# Mutations in a minibinder for an AraC-type domain

The target was an AraC-type arabinose-binding/dimerisation domain-containing protein from Pseudomonadota.

Target sequence: MMDRILVLNEKFACTMGLAVFIGVPGATHDHAHWTHQIAIDMDGHDVECFCDGQWIRSIGVFVPAGHPHRVDSGRQINLFFDASVDWIDEVFGGALDTSCGRVLDRDTLQGIQSCFYEGIDIETGMSVFAEAFELKRQNMVNPNIERRWEEVLRKVQAIQKDQGDKTDPEYSKLGALFMTSIDPH

Starting binder: MSEIDKAFEEIFEILDKLEEAKKKGELTKEKLLKYYEELEKIGKRPNMSKKFRGGVEMLMSIFLFIMASLN

Nothing was measured in a lab: every structure and outcome here is a computed prediction.

1. The first mutant combined p.Gly55Asn and p.Phe65Lys, and its predicted affinity was lower than that of the starting binder. Both positions lay on the binder's third helix, where Gly55 had grazed the target's Met16 and Trp149, and Phe65 had rested against Leu8, Asn9 and Gln160. The mutant could not be placed reliably. A charge beside a leucine, or a side chain where glycine had none, could each have been costly.

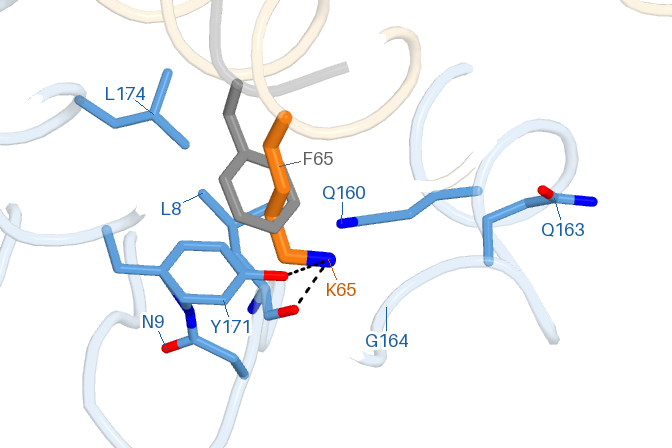
Position 65 with p.Phe65Lys near target Leu8, Asn9 and Gln160, with the old side chain gray, the new one orange and target residues blue. The close-ups each come from a single predicted structure, whose polar contacts are dashed; the discussion ignores those that don't recur across predictions.

2. With p.Ile4Val and p.Leu64Ile, the design ranked about the same. On the binder's first helix, Ile4 had leaned on the target's Ile145, which the shorter valine only brushed. Meanwhile Ile64 reached the target's Leu177, where leucine had had no lasting partner. These small hydrophobic changes may have offset each other, and neither was kept.

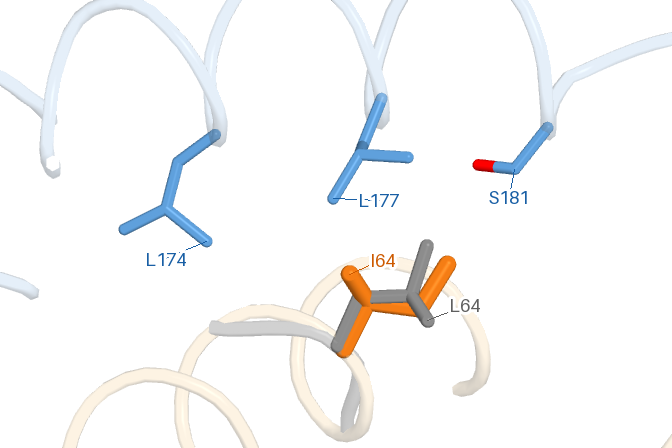
The p.Leu64Ile mutation beside target Leu174, Leu177 and Ser181.

3. The pair p.Leu15Gln and p.Leu59Ile was disfavored by the calculation. The binder's Leu15 had lain along a target helix, touching Val152, Lys155, Val156 and Ile159, while Leu59 met Val152 from the third helix. No dependable model of the complex emerged. Glutamine's polar amide seemed a poor match for that greasy surface, though the earlier branching of isoleucine may also have mattered.

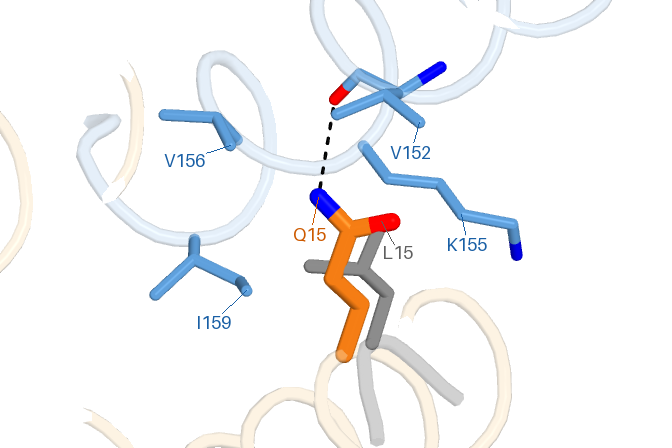
The p.Leu15Gln mutation with target Val152, Lys155, Val156 and Ile159.

4. Next came p.Gly55Phe with p.Met58Glu, and predicted affinity was lower. The binder's Gly55 and Met58 had both faced the target's Met16, and the mutant's position on the target was left uncertain. A ring in place of glycine might have crowded the interface, and glutamate put a charge where a nonpolar contact had been. We still had the starting binder as the best design so far.

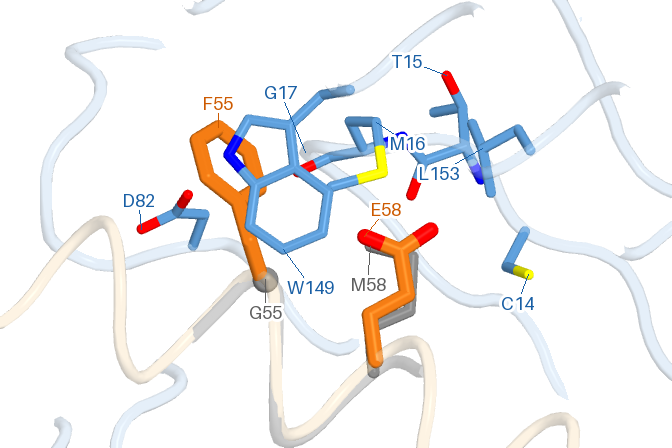
The p.Met58Glu and p.Gly55Phe mutant laid onto the earlier design's pose, near target Met16, Asp82 and Trp149.

5. Introducing p.Leu27Asn and p.Ser69Pro left predicted affinity essentially unchanged. Both binder residues had been marginal to the interface, Leu27 in a loop and Ser69 late in the third helix. The binder shifted, bringing Asn27 just within reach of the target's Tyr171 and Pro69 against Ser172, while the binder's Phe12 lost its hold on Arg148 and Lys155. This pair was set aside.

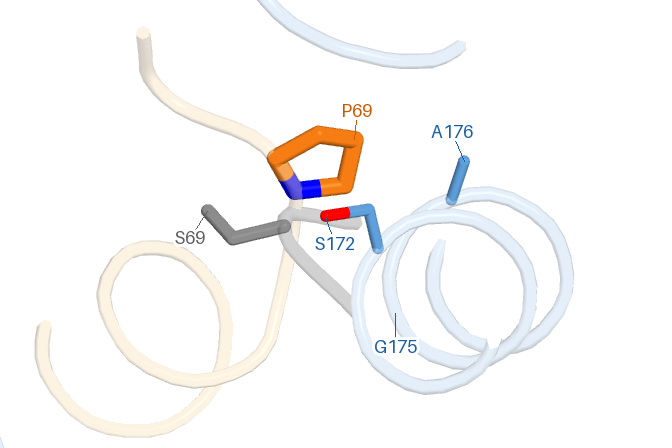
The p.Ser69Pro mutation near target Ser172, Gly175 and Ala176, with the old binder laid onto the new pose.

6. The mutant carrying p.Lys51Arg and p.Met67Lys ranked far higher. The binder's Lys51 had formed a salt bridge with the target's Asp82. In a shifted pose, arginine bridged both Asp82 and Glu146, hydrogen-bonded to the backbone of Met16 and lay against Trp149, despite the like charge of the target's Arg137 nearby. Its broad guanidinium group can serve several partners at once. Position 67 made no consistent contact before or after, so arginine was the likelier cause, though it was not tested alone. This became the best design so far.

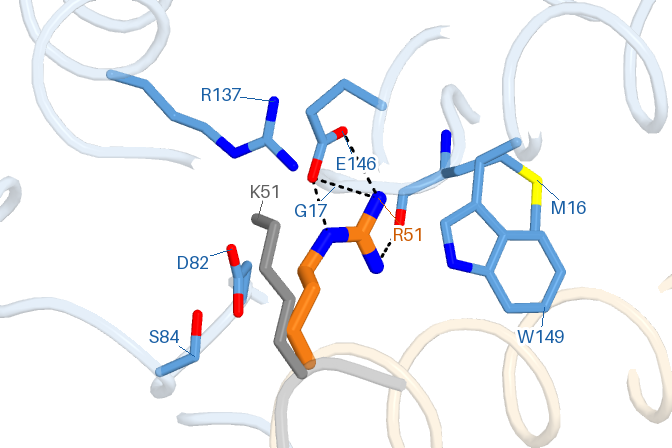
The p.Lys51Arg mutation among target Met16, Asp82, Arg137, Glu146 and Trp149.

7. On that background, p.Phe65Ile and p.Ser69Met were computed to be favorable. The binder's Phe65 had by then been touching the target's Leu8, Asn9, Tyr171 and Leu174. Isoleucine instead settled among Leu8, Phe12, Leu177 and Phe178, a wholly hydrophobic group that may have suited its compact shape. Met69 reached the target's Tyr171, where serine had held no stable contact. Either could have helped, and we carried both forward.

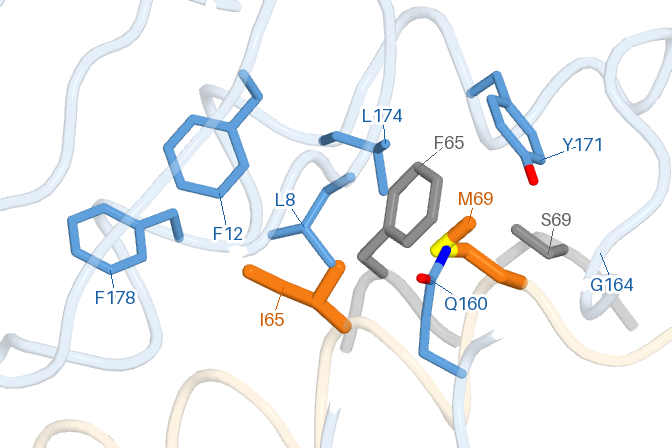
The p.Phe65Ile and p.Ser69Met mutations with target Leu8, Phe12, Tyr171 and Phe178.

8. Predicted affinity was far lower with p.Arg51Met and p.Ile65Lys, and no trustworthy arrangement of the two proteins was found. Methionine could not replace the binder's salt bridges to the target's Asp82 and Glu146, and lysine brought a charge to the site lined by Leu8, Phe12, Leu177 and Phe178. We had, it seemed, mismatched a charged site and an oily site at once.

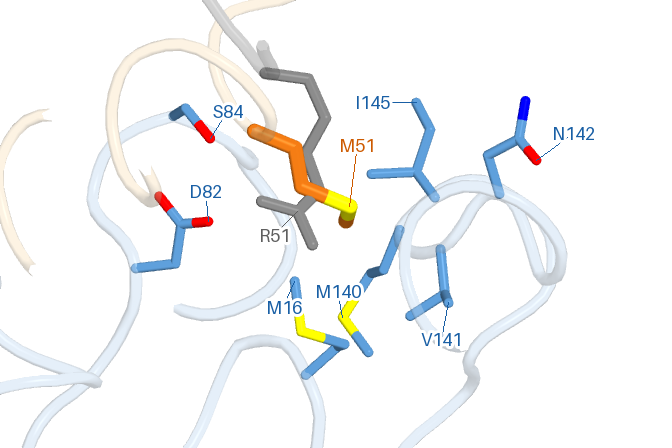
The p.Arg51Met mutation near target Met16, Asp82 and Ser84.

9. Two swaps between isomers, p.Leu15Ile and p.Ile62Leu, ranked lower than the best design so far. The binder's residue 15 kept the target's Val152 and Lys155 but lost Ile159, as did its neighbor Leu18. Residue 62 stayed on the target's Leu6 and traded Cys14 for Val156. With size and hydrophobicity unchanged, the result suggested that branching mattered at one or both sites.

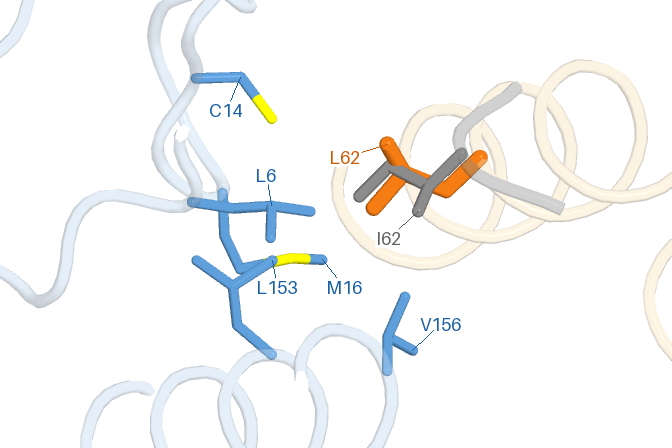
The p.Ile62Leu mutation with target Leu6, Cys14 and Val156.

10. The combination of p.Lys22Asp and p.Ile65Asp was strongly disfavored by the calculation, which could not settle on a binding mode. The binder's Lys22 had hydrogen-bonded to the target backbone at Ala158, Ile159 and Lys161, around the end of a helix. Exposed carbonyls there generally welcome a positive group, and aspartate is short and negative. At position 65, a negative charge appeared no more suitable for the hydrophobic site than a positive one.

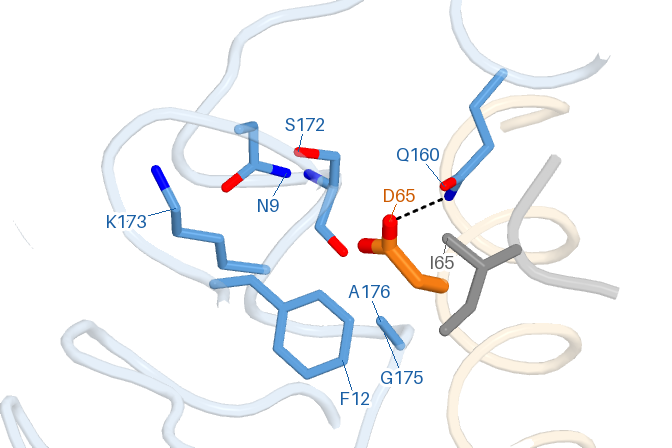
The p.Ile65Asp mutation near target Asn9, Phe12 and Gln160.

11. Together, p.Gly54Ala and p.Asn71Ile were computed to be unfavorable. The binder's Gly54 had skimmed the target's Trp34 and Asp82, and alanine made similarly faint contact with Asp82 and Ser84. At the binder's tip, Ile71 met the target's Thr167, where asparagine had grazed Asp168. Contacts along the binder's first helix were both gained and lost, leaving no clear explanation.

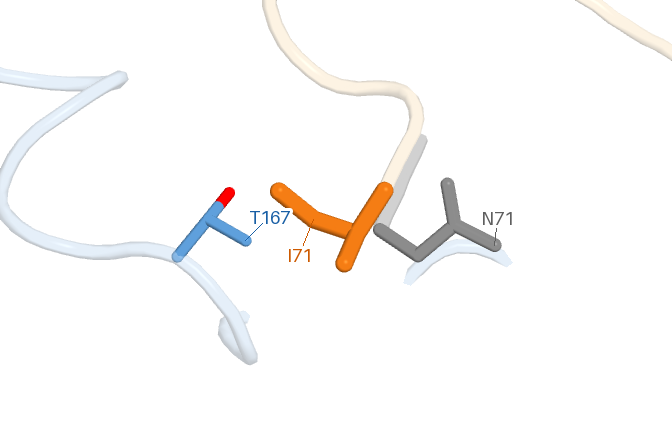
The p.Asn71Ile mutation beside target Thr167.

12. With p.Arg51Met and p.Met58Pro, the design ranked far lower. The binder adopted a different pose, in which Met51 only brushed the target's Ile145 and Trp149, and arginine's salt bridges were gone. Pro58 touched Trp149 in place of methionine's partners, Met16, Trp34 and Phe178. Proline lacks a backbone hydrogen-bond donor, so it may also have disturbed the third helix.

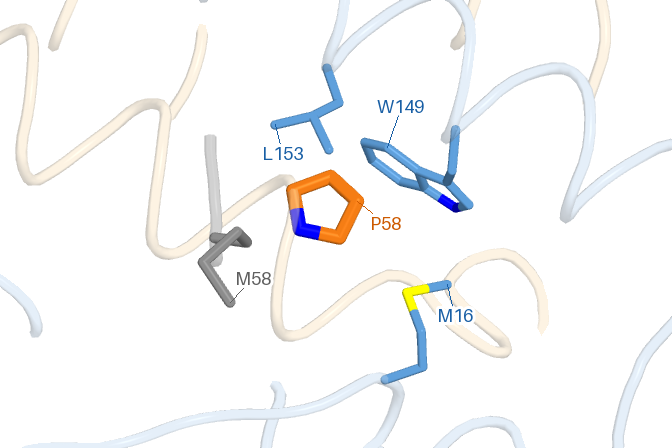
The p.Met58Pro mutation near target Met16, Trp149 and Leu153, with the old binder laid onto the new pose.

13. For p.Tyr35His with p.Gly54Asn, predicted affinity was higher. Position 35, on the binder's second helix, had no regular target partner in either form. Asn54 filled out glycine's faint contacts with the target's Trp34 and Asp82, and added a hydrogen bond to Asp82. Alanine could not have offered that bond, so the amide plausibly mattered more than bulk, although an indirect effect of His35 remained possible. Both mutations entered the best design so far.

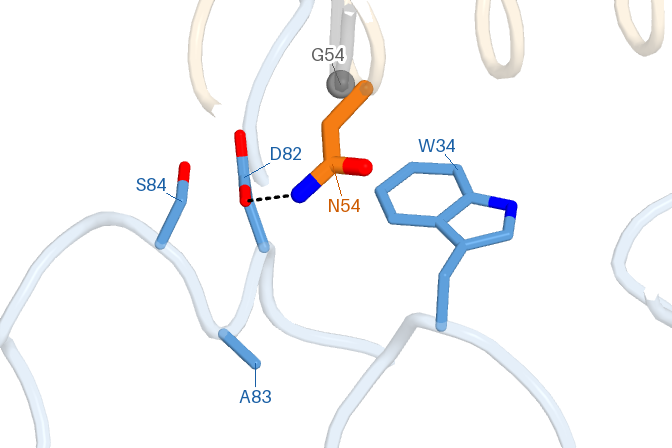
The p.Gly54Asn mutation with target Trp34, Asp82, Ala83 and Ser84.

14. The calculation disfavored p.Arg51Lys paired with p.Met58Trp. The binder's Lys51 kept the salt bridge to the target's Glu146, but lost Asp82 and the bond to the Met16 backbone. Trp58 retained methionine's partners, spread onto Gly17, Leu18, Ala19, Thr35 and Phe80, and hydrogen-bonded to the backbone of Thr15. Broader contact did not mean a better design: the ring may have been too bulky, or the loss of arginine may have outweighed it.

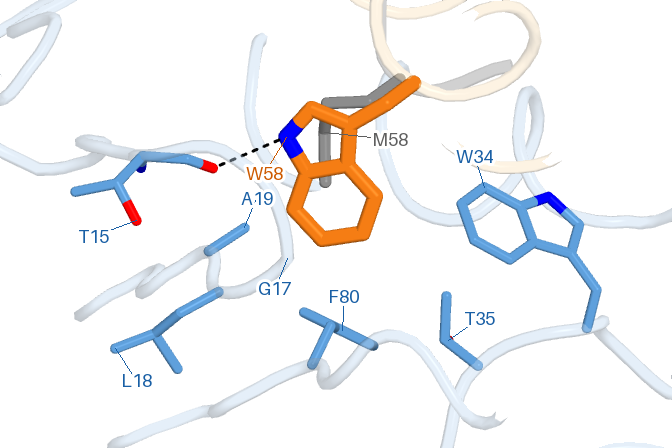
The p.Met58Trp mutation among target Thr15, Gly17, Leu18, Trp34 and Phe80.

15. A mutant with p.Glu19Leu and p.Leu59Glu had much lower predicted affinity. The binder's Leu19 extended glutamate's contact with the target's Ala158 to Lys155 and Ile159. Glu59 still lay against the target's Val152, but now set a carboxylate against a hydrocarbon side chain. The cost of stripping water from that charge was the likelier problem, and contacts made by the binder's Leu15, Met58 and Ile65 also thinned.

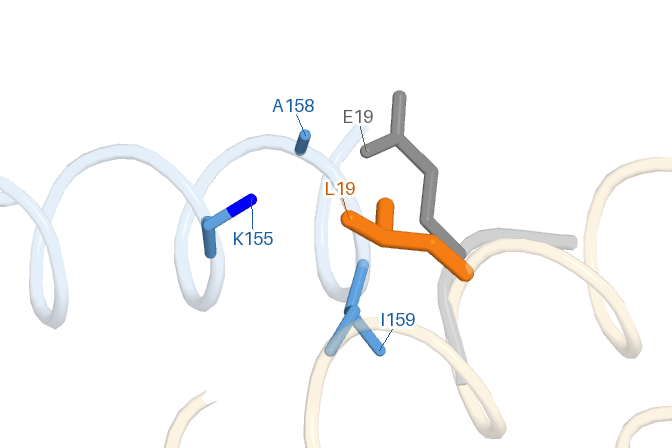
The p.Glu19Leu mutation with target Lys155, Ala158 and Ile159.

16. The pair p.Lys50Asn and p.Gly55Leu was computed to be highly unfavorable. Asn50 loosened the binder's contact with the target's Ser84. Leu55 pressed on the target's Met16 and Trp149, but the binder's Phe52 and Val56 both came off Trp149. Leucine may have acted as a wedge, which would also fit the earlier outcomes with asparagine and phenylalanine at this position.

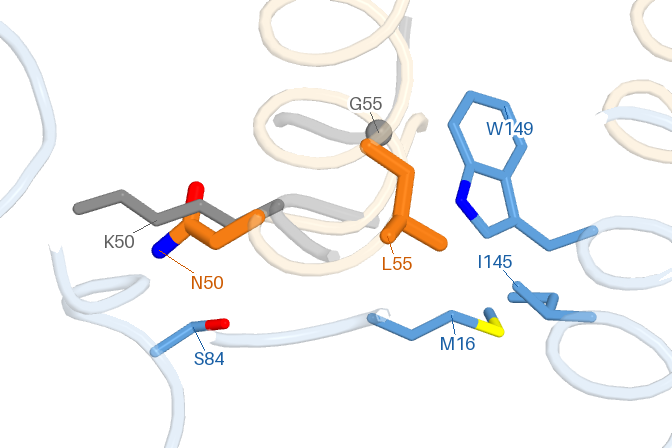
The p.Gly55Leu and p.Lys50Asn mutations with target Met16, Ser84, Ile145 and Trp149.

17. Combining p.Met58Ile and p.Ile62Gln gave a design that ranked much lower. The binder's Ile58 kept the target's Met16 but no longer reached Trp34 or Phe178. Gln62 left the target's Leu6 and Cys14 for Val156 and a hydrogen bond with Gln160, while the binder's Leu15 lost Val156 and Ile159. The new polar bond apparently could not repay the lost hydrophobic packing.

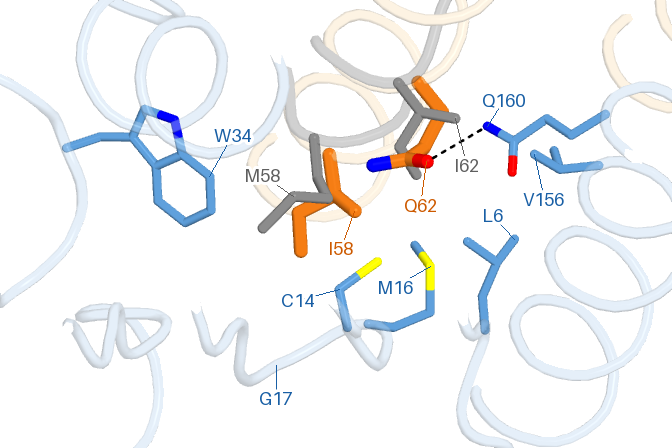
The p.Ile62Gln and p.Met58Ile mutations with target Leu6, Cys14, Met16, Trp34 and Gln160.

The best design overall was mutant 13, which ranked far higher than the start and had a confidently predicted interface. It carried p.Tyr35His, p.Lys51Arg, p.Gly54Asn, p.Phe65Ile, p.Met67Lys and p.Ser69Met.

Final binder: MSEIDKAFEEIFEILDKLEEAKKKGELTKEKLLKHYEELEKIGKRPNMSKRFRNGVEMLMSIFLIIKAMLN

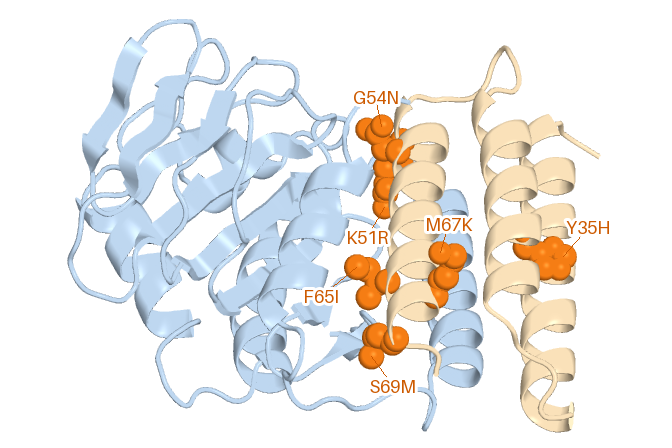
The whole final complex, with the target pale blue, the binder pale orange and side chains that differ from the start as orange spheres.

So what did this target want? Mutations always came in pairs, so each single-position preference was an inference. On the binder's first helix, the predictions favored keeping a hydrophobic face, Phe8, Phe12, Leu15 and Leu18, along the target helix from Ile145 to Ile159. Beside it, the binder's Asp5 and Asp16 paired with the target's Arg148 and Lys155, and Lys22 bonded to the backbone at that helix's end.

On the binder's third helix, they favored arginine at 51, between the target's Asp82 and Glu146, an amide at 54 to bond with Asp82, and glycine at 55, leaving Phe52 and Val56 against Trp149. Further along, they favored nonpolar side chains of particular shapes: flexible methionine at 58, leucine at 59, and isoleucine at 62 and 65, the last among the target's Leu8, Phe12, Leu177 and Phe178. The predictions argued against charges at binder positions 58, 59 and 65, glutamine at 15 or 62, proline at 58, added bulk at 55, and giving up Arg51.